User: A helical threonine sits amid the nonpolar side chains of a site on my target, a DUF4123 domain-containing protein from Hyphomicrobiales. My binder is a nanobody, numbered sequentially.

Target: MNDTQAAEPIYAVVDTAQNPRLYGLVQSCSQAMCLFFGNVAEPLNRAAPYLVRIDRQEPLYKAWVEEGSDRNWGIFIRSGLPIEQLARRLRHFLQARLPDGMIVQFRFYDPRVFNAFIVTCSADELSAWFSGVAAYIVQRQGEPGYFDYGLHGGGLHDAGRPLQRLPG

Starting nanobody: QVQLQESGGGLVQAGGSLRLSCAASGTTFNILVMGWYRQAPGKEREFVATILSDGTPRYADSVKGRFTISRDNAKNTVYLQMNSLKPEDTAVYYCAVRLRDSYGGLYWGQGTQVTVSS

Modelled complex:
Amino acid sequence: MNDTQAAEPIYAVVDTAQNPRLYGLVQSCSQAMCLFFGNVAEPLNRAAPYLVRIDRQEPLYKAWVEEGSDRNWGIFIRSGLPIEQLARRLRHFLQARLPDGMIVQFRFYDPRVFNAFIVTCSADELSAWFSGVAAYIVQRQGEPGYFDYGLHGGGLHDAGRPLQRLPG
Amino acid sequence: QVQLQESGGGLVQAGGSLRLSCAASGTTFNILVMGWYRQAPGKEREFVATILSDGTPRYADSVKGRFTISRDNAKNTVYLQMNSLKPEDTAVYYCAVRLRDSYGGLYWGQGTQVTVSS
């Protein structure tokens, strides 16, 4: 009998702005947190990013398997952190300073934004992004499957072969 | 505050070579990363190569070994030498820069068409 190591949890950051069903699907999850600070009033709460611990038995996962591919619903994260700790870390990345000093929301949970951004990171930036995170698992539009971004020897590594199934 | 001028695109037969250039002007002293992305019809823009100010390059797997990125920091210019071109390299190629102390704020060029015929 082979020894089995416990797999780290899979989370998603769900961009509820991408599809009107997503807010309701997120609200049905047993472990979900809005990444925006404070009380978020309607209608903004229906367009906010939510951190969800993925559970294959829940309607969000099933909907994603059936219709979420290539729709930019969000990104997946492999992490051993509890959801509250992971949310705190991710919230630090929600804001970006533009060259003119303006502070804007950084939509890192949009797969298109993440894919373009992560490859520009220096070693120090990668260290911050992967602190407490084993992998960012992101779809590239027009390509099948999901790509793992990880940190190996201080450098960015993608797995090279896309995962053929939704993480989780 | 940063303007990007791309050049070097065109039509080439499979197996051929092209060299792309992109010069940055304006407020350029704080450029951390210069790079190239490409977009084929019906696809999202994808990473091709980036190069940090210290010369450290990174390449997409699909171009590794065929493309070489380099930069001239004195001229704020990035180059992409593309060898052994394939029809699947056909795309609009975009120059991009990211400034130090900013993320999410890439500056983009207008793009230059590269077409590789079979």

Reply: That is target Thr120, which meets the nanobody's CDR1 and CDR3. All structures and binding changes here are computed, not measured.

User: For the first step, is R98Y beneficial, detrimental or neutral?

Reply: Predicted to be highly detrimental. In CDR3, Arg98 lies against target Phe117, hydrogen-bonds to Thr120 and forms a salt bridge with Glu125. Tyrosine cannot supply that charge, which may explain why no reliable pose emerges.

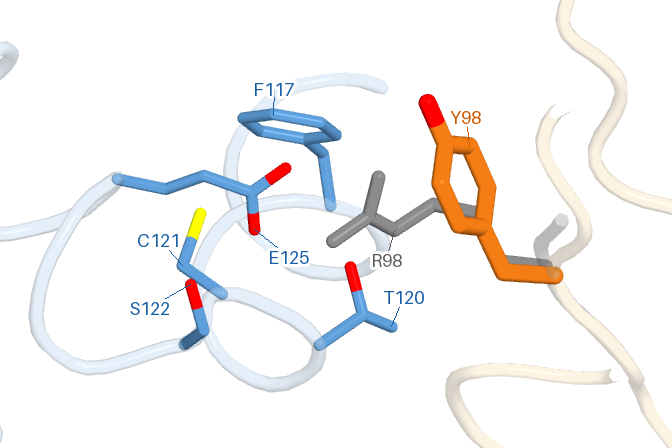
R98Y overlaid on the earlier pose near Phe117, Thr120 and Glu125, with the old side chain gray, the new orange and target residues blue. Each close-up shows one of several predicted models, with close polar atoms joined by dashes; the discussion ignores those that don't recur across predictions.

User: In which direction does S102V push binding?

Reply: Nowhere much, by prediction. This CDR3 position trades a hydrogen bond to target Arg97's backbone for packing against Leu98, perhaps an even exchange. Serine stays.

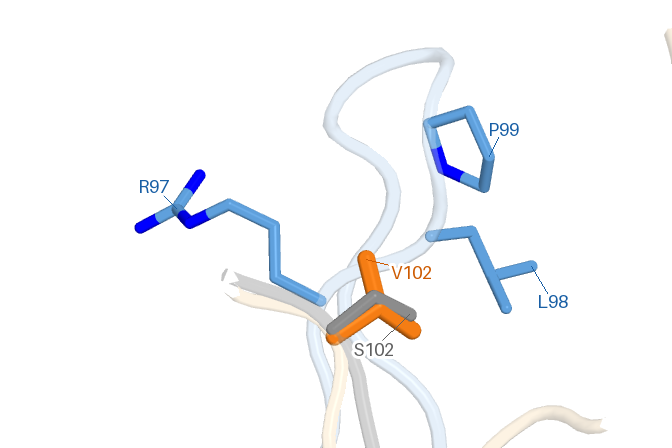
S102V beside target Arg97, Leu98 and Pro99.

User: Would R98D, Y103R and G104P together make a stronger or weaker candidate?

Reply: Much weaker, the model suggests, with no dependable pose. Aspartate would bring a like charge toward target Glu125, while arginine replaces a ring nestled against Ala96, Phe106 and Phe117. No single CDR3 edit can be blamed.

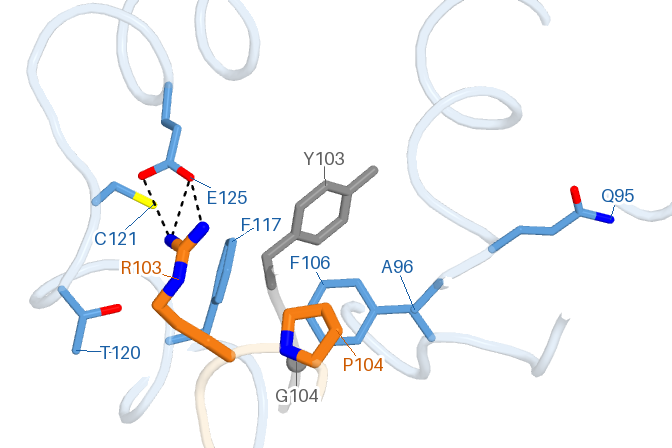
Y103R and G104P near target Ala96, Phe106 and Phe117.

User: How would you label V33S?

Reply: Strongly beneficial in the prediction, so it enters the working design. Serine in CDR1 touches target Thr120 as valine did, and binder Leu52 now joins it, while Ser102 settles against target Arg97. The smaller side chain may let the loops close in.

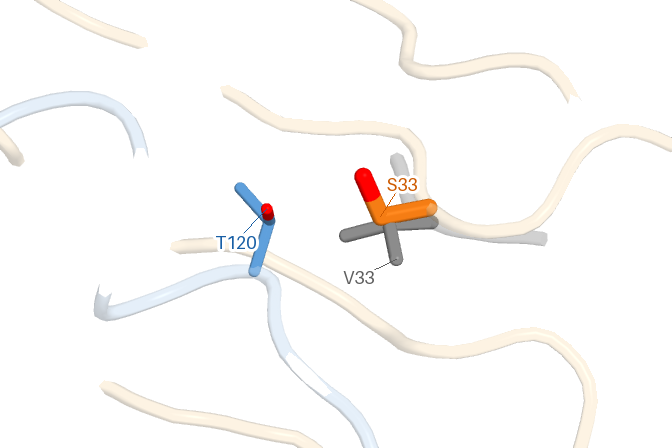
V33S beside target Thr120.

User: Which way do S102W, L106W and Y107L move binding?

Reply: Sharply downward, as modelled, leaving no trustworthy pose. In CDR3, Ser102 bonded backbone to backbone with target Arg97, Leu106 touched Ala116, and Tyr107 grazed Pro99. The tryptophans may be too bulky.

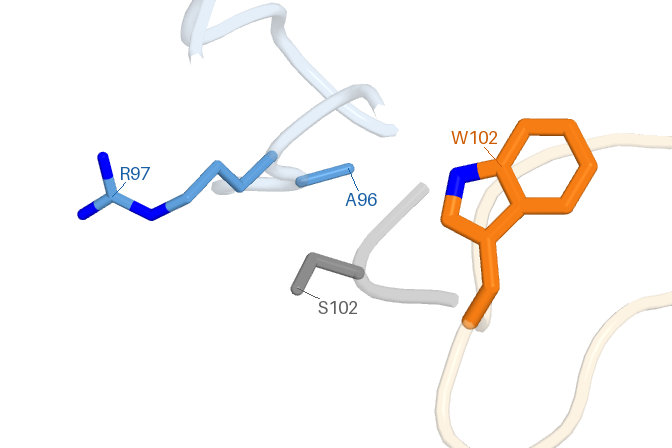
S102W overlaid on the earlier pose near target Ala96 and Arg97.

User: Is the candidate stronger or weaker with S102D and G105Y?

Reply: Predicted stronger, and both join the working design. Asp102 only brushes target Arg97, but Tyr105 covers Leu98 and Pro99, where glycine offered no side chain. Burying that nonpolar surface may help, though the edits are not separated.

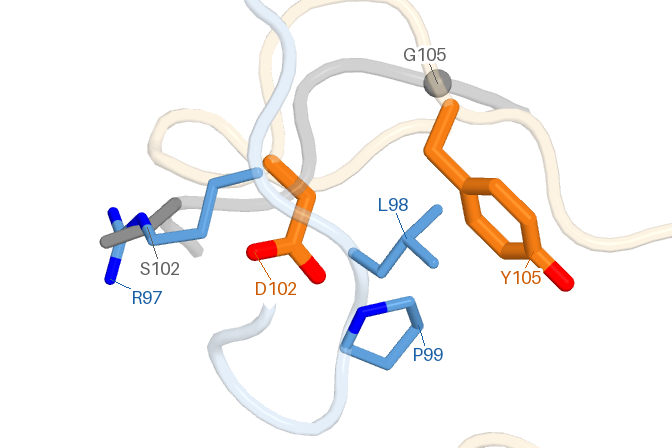
S102D and G105Y near target Arg97, Leu98 and Pro99, with the old binder overlaid on the new pose.

User: What label fits S33Y, G104S and Y107M?

Reply: Very detrimental, computationally. Tyr33 still meets target Thr120, Met107 still meets Pro99, and Ser104 gains Phe106 and Phe117. But the pose shifts, bringing binder Arg100 near target Arg97 and binder Asp101 near target Glu125. Crowding and repulsion may both contribute.

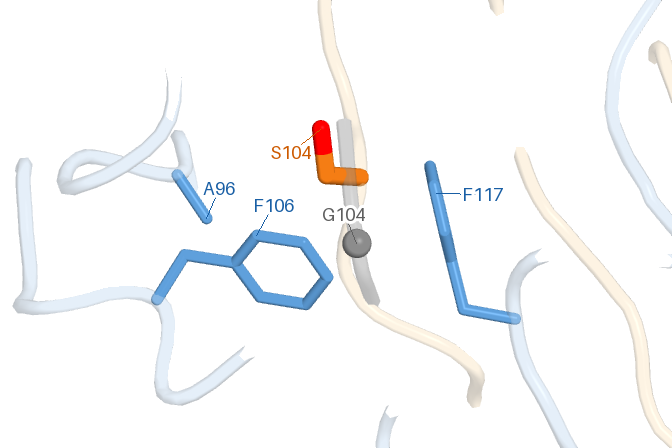
G104S near target Ala96, Phe106 and Phe117.

User: Where does L32K send binding?

Reply: Downward, the model says. This CDR1 residue exchanges packing on target Ser122 for a salt bridge with Glu125, while binder Gln1 and Tyr105 lose target Pro99. The new charge pair apparently does not compensate.

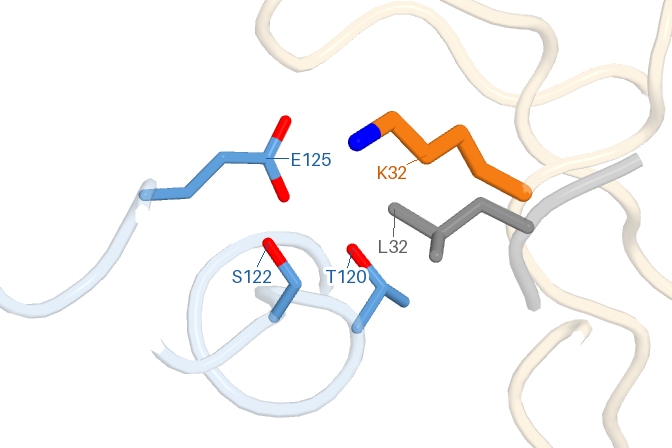
L32K near target Ser122 and Glu125.

User: Does L52F make a stronger or weaker candidate?

Reply: Far weaker, by prediction. The CDR2 ring keeps target Thr120 and adds Cys121, but binder Ser33 loses Thr120 and Leu32 loses Ser122. The extra bulk seems to displace CDR1.

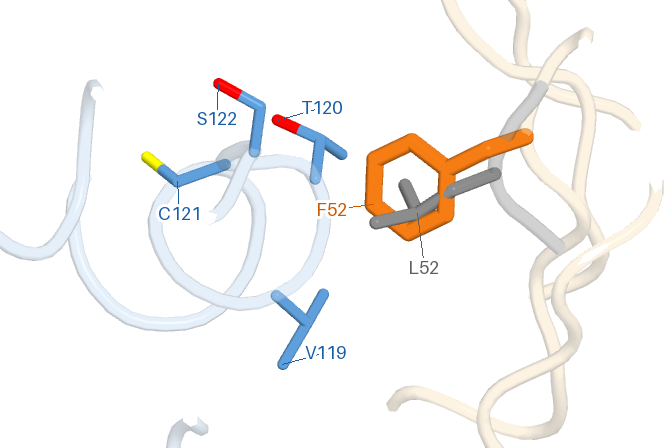
L52F beside target Thr120 and Cys121.

User: Are R58F and D101S beneficial, detrimental or neutral?

Reply: Predicted to be severely detrimental, without a credible pose. Arg58 in CDR2 hydrogen-bonds to the backbone of target Val119 and Cys121, which a phenyl ring cannot do. Asp101 merely skims target Arg97, so losing arginine is the likelier cause.

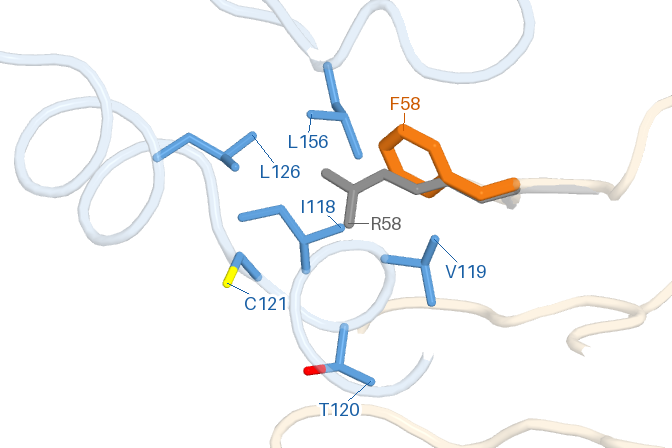
R58F overlaid on the earlier pose near target Val119, Cys121 and Leu156.

User: In which direction do T50W and G104S push binding?

Reply: Steeply downward, as computed. Thr50 in CDR2 hardly reached target Val119. Trp50 presses on Thr120, and Ser104 on Phe106 and Phe117, but binder Ser33 and Leu32 lose their contacts. Crowding around Thr120 is again plausible.

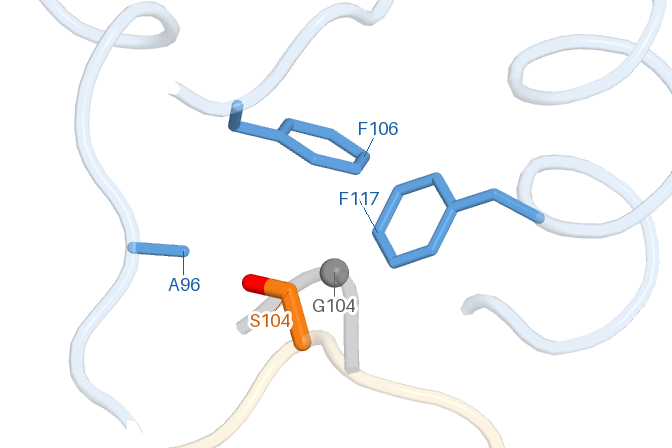
G104S beside target Ala96, Phe106 and Phe117.

User: Stronger or weaker with L32D?

Reply: Much weaker, the prediction indicates. Packing on target Ser122 gives way to a negative charge near Glu125, and binder Leu52 loses Thr120. Repulsion could explain why aspartate fares worse than lysine.

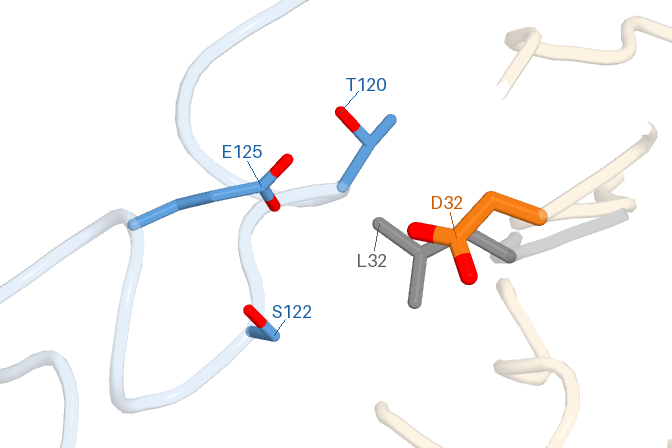
L32D near target Ser122 and Glu125.

User: Which label suits L52Y, R98L and Y105W?

Reply: Highly detrimental in the model, which finds no convincing pose. Binder Arg98's polar bonds to target Thr120 and Glu125 are impossible for leucine, while larger rings replace the residues touching Thr120 and Pro99. Any could contribute.

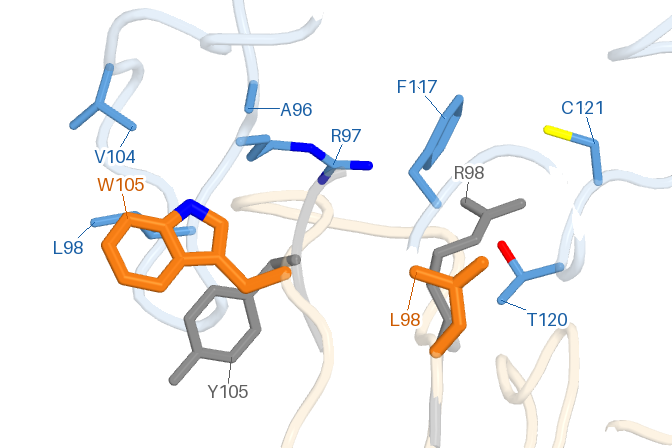
R98L and Y105W overlaid on the earlier pose near target Leu98, Phe117 and Thr120.

User: Which way does binding go with D102V and Y105S?

Reply: Far downward, by prediction. The pose moves, and neither new residue holds a contact. Valine was tolerated at 102 earlier, so I suspect the loss of the ring covering target Leu98 and Pro99.

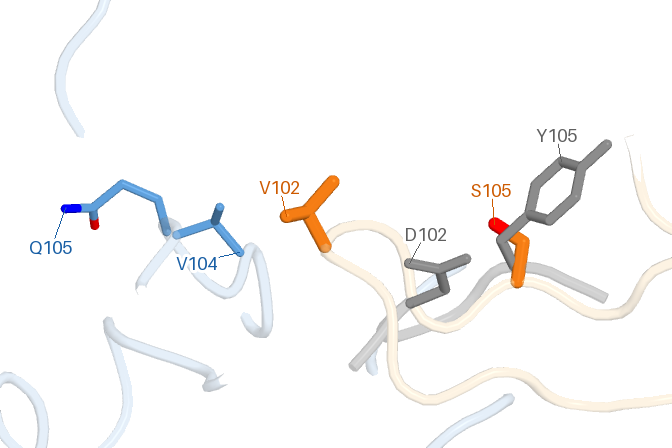
D102V and Y105S near target Val104 and Gln105, with the old binder overlaid on the new pose.

User: Would L32K, P57T and G104P give a stronger or weaker candidate?

Reply: Stronger, the model suggests, and all three enter the working design. Neither Lys32 nor CDR2's Thr57 holds a steady contact. Pro104 fits against target Ala96, Phe106 and Phe117, where glycine made only glancing contact, and binder Asp102 gains a backbone bond with target Arg97. Proline may brace CDR3, but its effect is not isolated.

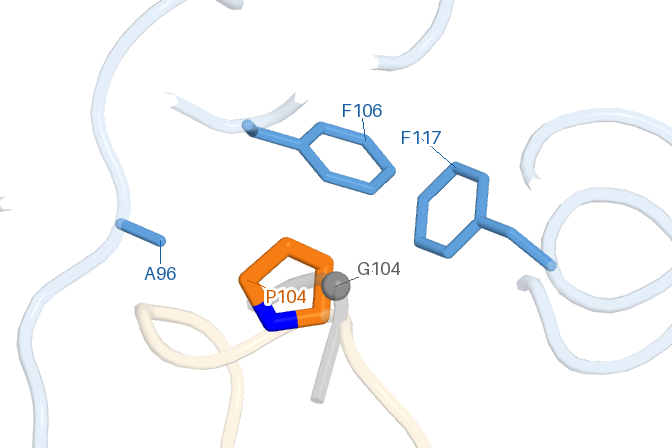
G104P beside target Ala96, Phe106 and Phe117.

User: How would you label Y105F?

Reply: Predicted neutral, so tyrosine stays. In the working design, Tyr105 now hydrogen-bonds to the backbone of target Gln105 and Arg107. Phenylalanine loses those bonds but packs against Ala96, Leu98, Val104 and Phe106, perhaps compensating.

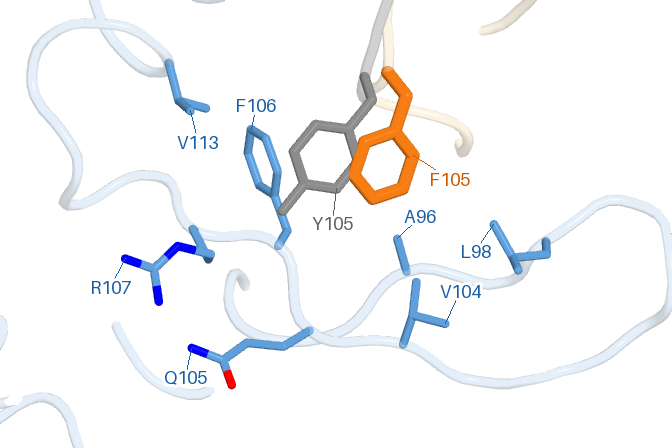
Y105F among target Ala96, Leu98, Gln105, Phe106 and Arg107.

User: Which design is best overall?

Reply: The one carrying L32K, V33S, P57T, S102D, G104P and G105Y, predicted to bind far better than the start, with a confidently modelled interface.

Its sequence: QVQLQESGGGLVQAGGSLRLSCAASGTTFNIKSMGWYRQAPGKEREFVATILSDGTTRYADSVKGRFTISRDNAKNTVYLQMNSLKPEDTAVYYCAVRLRDDYPYLYWGQGTQVTVSS

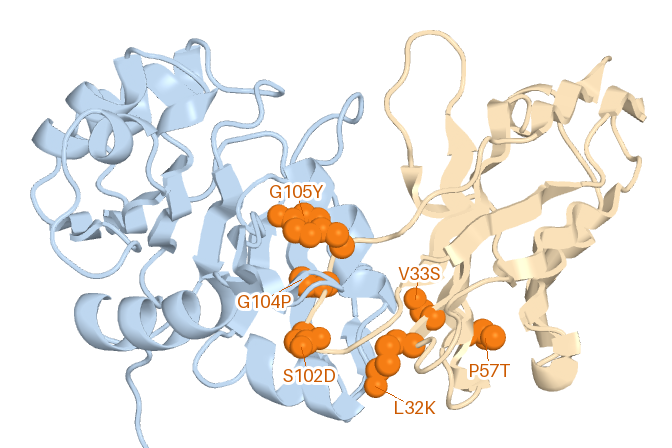
The final complex, target pale blue and binder pale orange, with side chains differing from the start as orange spheres.

User: What does this target want from a binder?

Reply: Around target Thr120, the predictions favor a small binder residue at 33 and leucine at 52. They favor keeping Arg98 for target Thr120 and Glu125, and probably Arg58 for the backbone of Val119 and Cys121. Framework Tyr37 and Phe47 also contact that helix, though neither is varied.

Against the target's nonpolar patch of Ala96, Leu98, Phe106 and Phe117, they favor CDR3's Tyr103, Pro104 and an aromatic ring at 105, tyrosine or phenylalanine, with a modest side chain at 102.

They disfavor aspartate at 32, near target Glu125, and bulky rings around Thr120, although the evidence at 33 and 50 comes only from combined edits.